The target is a transcriptional repressor from Methanomassiliicoccus, or possibly one domain of it.

Target sequence: MAVNIKRWTRQLKTIIDIVYLSNVHLTADEIYLEARKVLPNISLGTVYRNLNKLKAQGMISEVPKGQLSTYAKHPDTNAHFECIECHRLYCVPYDMSLYDLSKKSGFQVHRCSLTMSGICKECEENSAEH

Starting minibinder, 76 residues: DEDEIYDLLMELFELGKKGKAEEFYELRKEFLKLVERDLKDEEQRKIPMSLAKAAYYFLQIALRRQRRRRRRRRSQ

A model of the two together, with the target as the first chain:
Amino acid sequence: MAVNIKRWTRQLKTIIDIVYLSNVHLTADEIYLEARKVLPNISLGTVYRNLNKLKAQGMISEVPKGQLSTYAKHPDTNAHFECIECHRLYCVPYDMSLYDLSKKSGFQVHRCSLTMSGICKECEENSAEH
Amino acid sequence: DEDEIYDLLMELFELGKKGKAEEFYELRKEFLKLVERDLKDEEQRKIPMSLAKAAYYFLQIALRRQRRRRRRRRSQ
């Protein structure tokens, strides 16, 4: 068990707020820039330490995007949507458990992930004339 | 108190990971009382409620693991 993970801090709250209010995955640098708006003296090192604590607790998830790590709220689903135009990665609500999937499929389902790709609403609106 | 609510959330995650269902449900009831009492704004409630849902997800994983072990022991 991680030492000192049991105490909720203002820094942890600030970072979780940024991640959980976002509908897209964020890099540590993006989280850092937003965090400085609330905590002007926070360092990037502190941001990384708190991201690691939140990930270890399970409150956020880390998803690779190329050579960078991105962070998002812990999914209440295992579903993601990637836009092929802007390349943003969205968390998608998906409400079926592995238990339900095992019952309906007749298989012992040990892992399930859903990855979708297409054109997001913003990109679709920009190309609606075409 | 908001700090108290988030401290309860930290404990909910621990109970969920350990698969301690009865303790989890009892603590969740207390968490919900504090949210209703101390967070009057619907926007303030969104993040704590999302975190509680994530903690419940960890509980479901742990309980599923317990059921799988029981099934394997009964299977030939």

The site spans target helices and loops. Binder helix 1 meets target W8, K13 and A56 through M59, while helix 3 lies against target I16, D17, Y20, L21, G58, M59 and H74. All structures here, and the outcomes drawn from them, are computed rather than measured. Each step is compared with the reference, the best design so far.

## Step 1: I47R/Y57I

Were the binder to carry I47R/Y57I, how would it fare?

Prediction: Likely far worse than the reference. Binder I47 rests on target D17, Y20 and L21, and binder Y57 on target H74. The variant cannot be placed reliably, so neither mutation can be singled out.

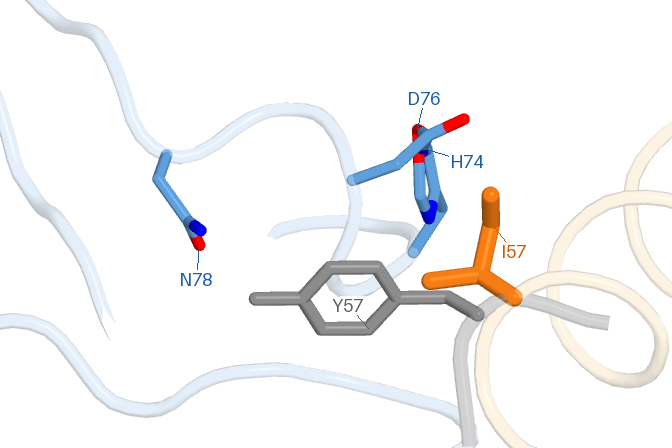
Y57I, with the old side chain gray, the new one orange, and target H74, D76 and N78 blue. These views use one predicted model apiece and draw its polar contacts as dashes; only those that persist from model to model count as bonds in the text.

## Step 2: F58H

Judge F58H: does binding drop?

Prediction: No, it climbs. Histidine keeps phenylalanine's packing against target G58 and H74, and its ring nitrogens allow hydrogen bonds to H74 and the G58 backbone. These plausibly explain the gain. F58H is carried forward.

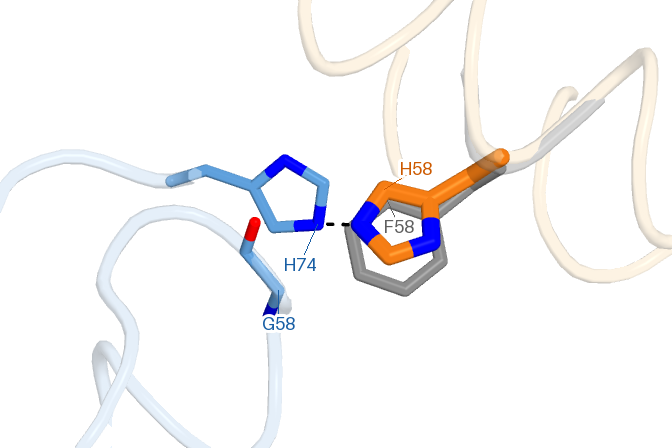
F58H beside target G58 and H74, with the old binder laid onto the new pose.

## Step 3: D3K

Does D3K bind less well than the reference?

Prediction: No, about as well. The aspartate only grazes target K13, and the lysine only grazes target W8. Such marginal contact probably makes the charge reversal unimportant. The reference stays.

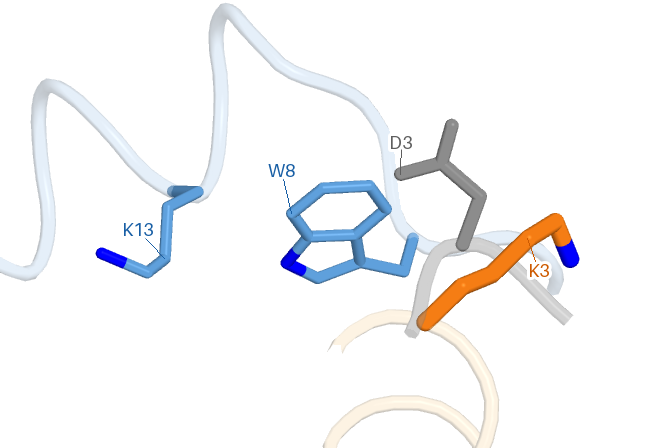
D3K near target W8 and K13.

## Step 4: E14A/K17S

How would the binder fare with E14A/K17S?

Prediction: Likely on par with the reference, which stays. Binder E14 hydrogen-bonds to target Q57, while binder K17 leans on that residue and bonds to the target A56 backbone. The shorter replacements make no lasting contact and the binder shifts, suggesting these polar links are dispensable.

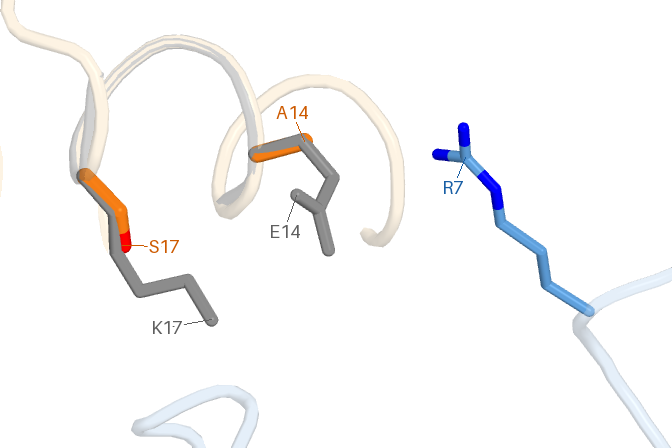
E14A/K17S with target R7, the old binder laid onto the new pose.

## Step 5: K18M/L51Y

Consider K18M/L51Y: does binding drop?

Prediction: Yes, sharply. Binder K18 has no stable target partner, whereas L51 nestles among target I16, Y20 and M59. No dependable pose emerges. Tyrosine may be too bulky for that hydrophobic patch, though its effect is not isolated.

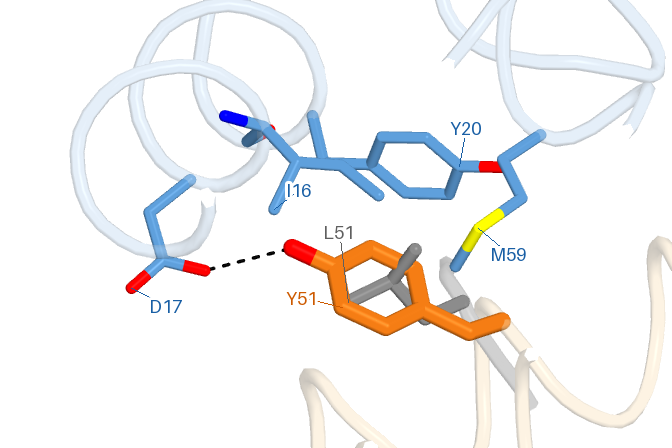
L51Y among target I16, D17, Y20 and M59.

## Step 6: D3N/F13E

Does D3N/F13E bind less well than the reference?

Prediction: Yes, far less well. Binder D3 is peripheral, but F13 covers target Q57, G58 and M59. The variant's placement is uncertain; putting a charge where a nonpolar ring sat seems the likelier cause.

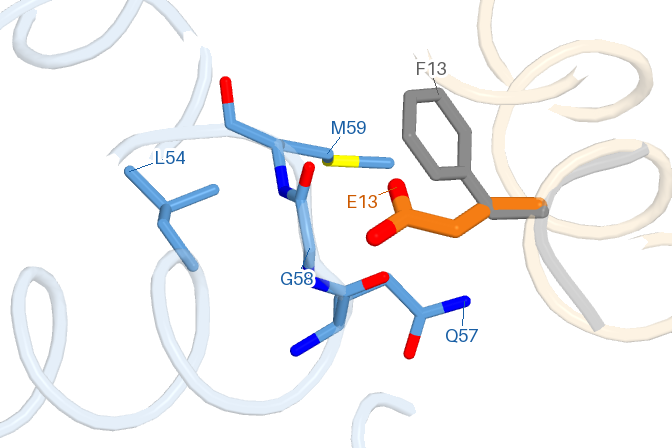
F13E near target Q57, G58 and M59, with the variant laid onto the earlier pose.

## Step 7: F13H/S50W

Were the binder to carry F13H/S50W, how would it compare?

Prediction: Likely worse. Binder H13 still touches target M59 and bonds to the Q57 backbone, but loses packing against Q57 and G58. Binder W50 keeps serine's contact with target Y20, reaches K73 and bonds to the H74 backbone. The pose shifts, and the new bonds apparently fail to compensate.

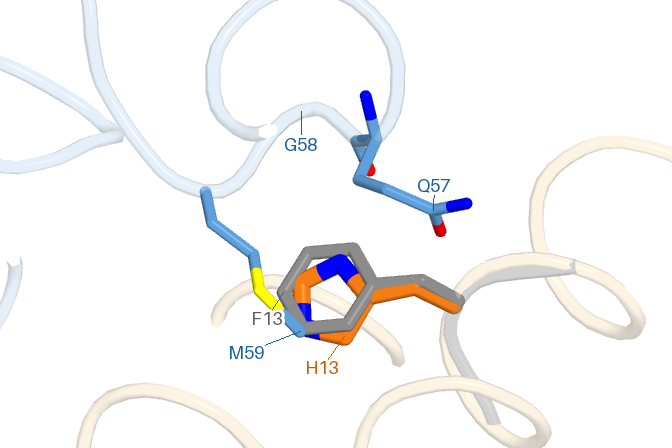
F13H beside target Q57, G58 and M59, with the old binder laid onto the new pose.

## Step 8: I47V/A54T

Judge I47V/A54T: does binding drop?

Prediction: No, it climbs. Valine preserves isoleucine's contacts with target D17, Y20 and L21. Threonine, like alanine, sits against target H74, but adds hydrogen bonds to Y20 and the H74 backbone, a plausible though unisolated source of the gain.

As the pose adjusts, binder K46 reaches target L21 and binder Y57 reaches target P75. Binder F13, E14 and K17 lose their links to target G58, Q57 and A56, respectively. Both mutations join the reference.

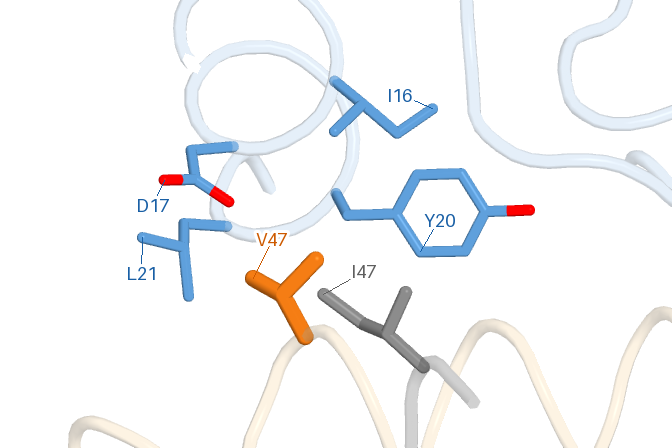
I47V against target I16, D17, Y20 and L21.

## Step 9: F13G/K46R

Does F13G/K46R bind less well than the reference?

Prediction: Yes, far less well. Binder F13 and K46 touch target M59 and L21, respectively, and the variant has no trustworthy pose. Arginine conserves charge, so suspicion falls on glycine, which removes the ring and tends to destabilize helices.

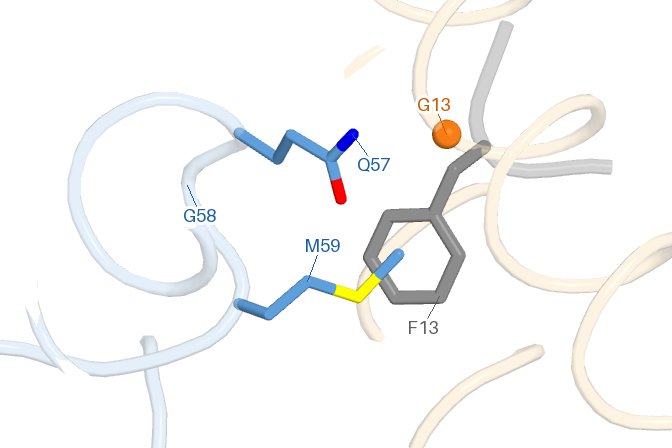
F13G facing target Q57, G58 and M59.

## Step 10: E2D/Y57F

How would the binder fare with E2D/Y57F?

Prediction: Likely on par with the reference, which stays. Aspartate retains glutamate's salt bridge to target K13, though not its packing. Phenylalanine still lies against target H74 and P75, suggesting that tyrosine's hydroxyl adds little.

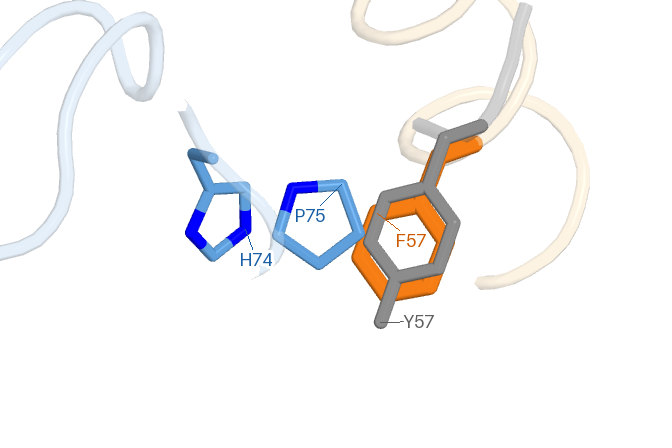
Y57F against target H74 and P75.

## Step 11: V47R

Take V47R: does binding drop?

Prediction: Yes, it drops. Arginine forms a salt bridge with target D17 and touches I16 and K13, but gives up valine's packing on target D17, Y20 and L21. That loss, with repulsion from the positive K13, probably outweighs the bridge. The binder also shifts: its F13 regains target G58, while its Y6, K17 and K46 lose contacts.

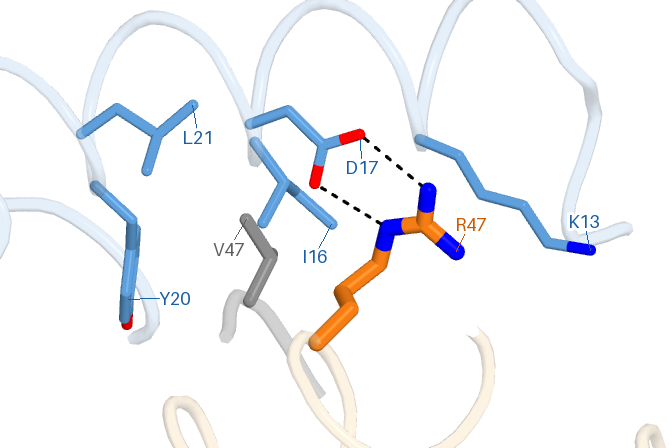
V47R among target K13, I16, D17, Y20 and L21.

## Step 12: F13S/K46Y

Does F13S/K46Y bind less well than the reference?

Prediction: Yes, far less well. Serine trades the ring's packing on target M59 for hydrogen bonds to Q57. Tyrosine keeps lysine's contact with target L21 and bonds to K73. In the shifted pose, binder E14 and K17 gain hydrogen bonds while M10 and V47 lose some packing. Polar links seem a poor substitute here.

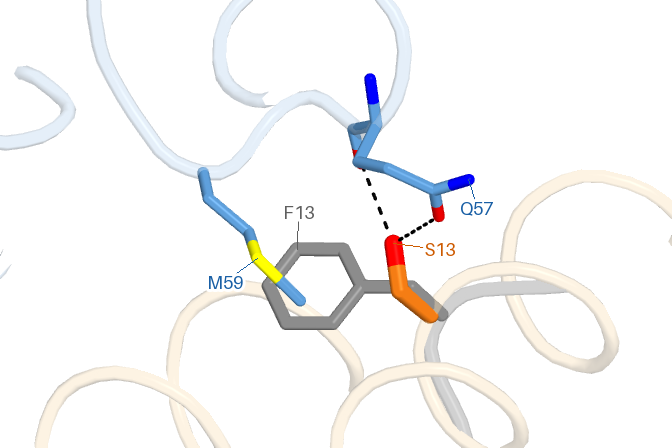
F13S near target Q57 and M59, with the old binder laid onto the new pose.

## Step 13: Y6V/Y57M

Were the binder to carry Y6V/Y57M, how would it fare?

Prediction: Likely worse. Valine still touches target W8, but loses a backbone hydrogen bond there and packing against K13. Methionine keeps target H74 but loses P75. Although binder L51 reaches target W8 in the altered pose, one or both rings appear useful.

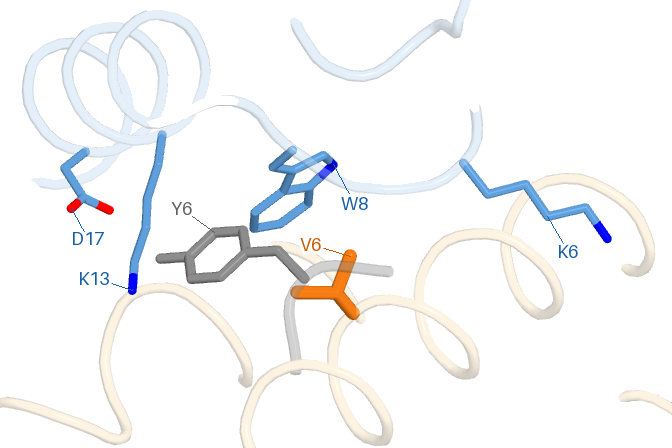
Y6V near target K6, W8, K13 and D17.

## Step 14: F13L/L51Q

Judge F13L/L51Q: does binding drop?

Prediction: Yes, steeply. Both original residues touch target M59, and binder L51 also meets target I16 and Y20. No reliable pose results. Shrinking one side chain and making the other polar may undo this hydrophobic cluster.

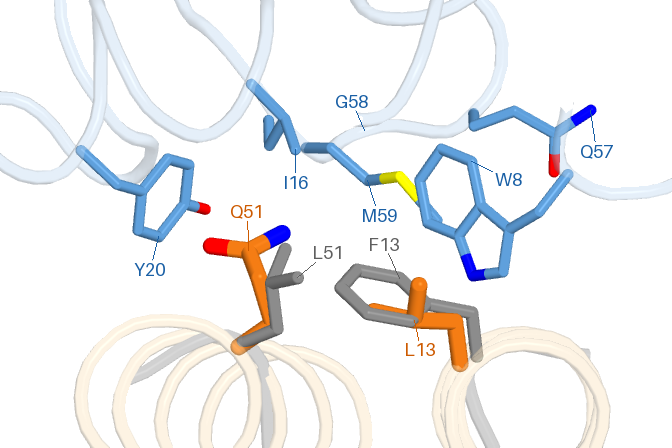
F13L/L51Q near target I16, Y20, Q57 and M59, with the variant laid onto the earlier pose.

## Step 15: M10T/S50M

Does M10T/S50M bind less well than the reference?

Prediction: No, it binds better. Binder T10 exchanges methionine's packing on target I5, W8, Q57 and M59 for a hydrogen bond to W8. Binder M50, longer than serine, keeps target Y20 and adds K73. Binder F13 and E14 also regain target Q57. Either mutation could be responsible, and both are carried forward.

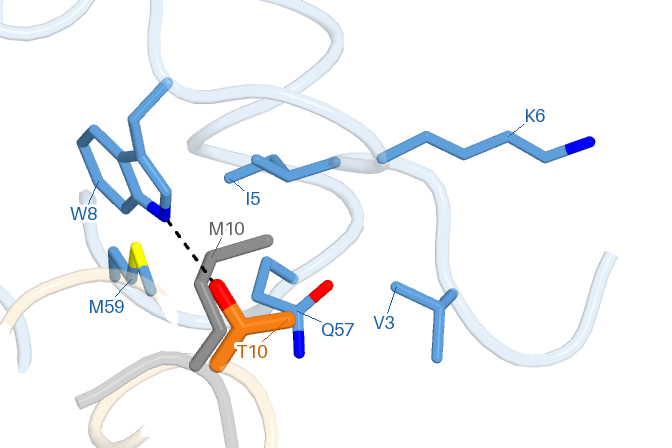
M10T near target I5, W8, Q57 and M59.

## Step 16: T10I/T54P

How would the binder fare with T10I/T54P?

Prediction: Likely worse. Isoleucine loses the hydrogen bond to target W8, instead touching I5, R7 and W8 and bonding through its backbone to Q57. Proline stays against target H74 but loses the bonds to it and Y20, and may distort the helix. As the pose moves, binder D7 and K17 gain hydrogen bonds while Y57 and H58 lose some packing. The mutations' effects cannot be separated.

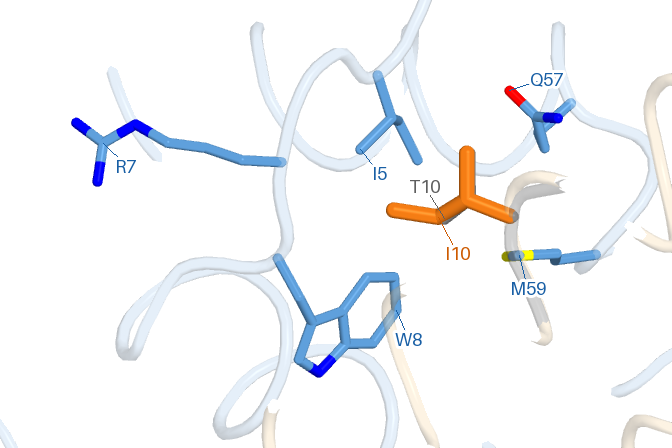
T10I near target I5, R7, W8 and Q57, with the old binder laid onto the new pose.

## What the target wants

The best design carries M10T/I47V/S50M/A54T/F58H. It is predicted to bind far better than the start, with a confidently modelled interface.

Final sequence: DEDEIYDLLTELFELGKKGKAEEFYELRKEFLKLVERDLKDEEQRKVPMMLAKTAYYHLQIALRRQRRRRRRRRSQ

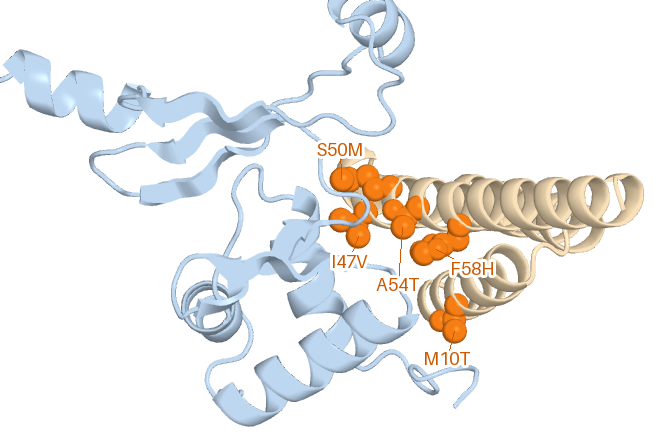
The final complex, with the target pale blue, the binder pale orange and the mutated side chains as orange spheres.

The predictions favor a nonpolar center: binder F13 against target M59, binder L51 among target I16, Y20 and M59, and a branched hydrophobic residue at binder position 47. Around it, they favor side chains that both pack and hydrogen-bond, with binder T54 at target Y20 and H74, and binder H58 at target G58. Binder T10 and M50 are favored as a pair, and aromatic rings at positions 6 and 57 seem worth keeping. Binder positions 3, 14 and 17 tolerate change, and position 2 accepts either acid.

The predictions argue against arginine at binder position 47. They also disfavor replacing binder F13 or L51, or putting proline at 54, although that evidence comes entirely from paired mutations.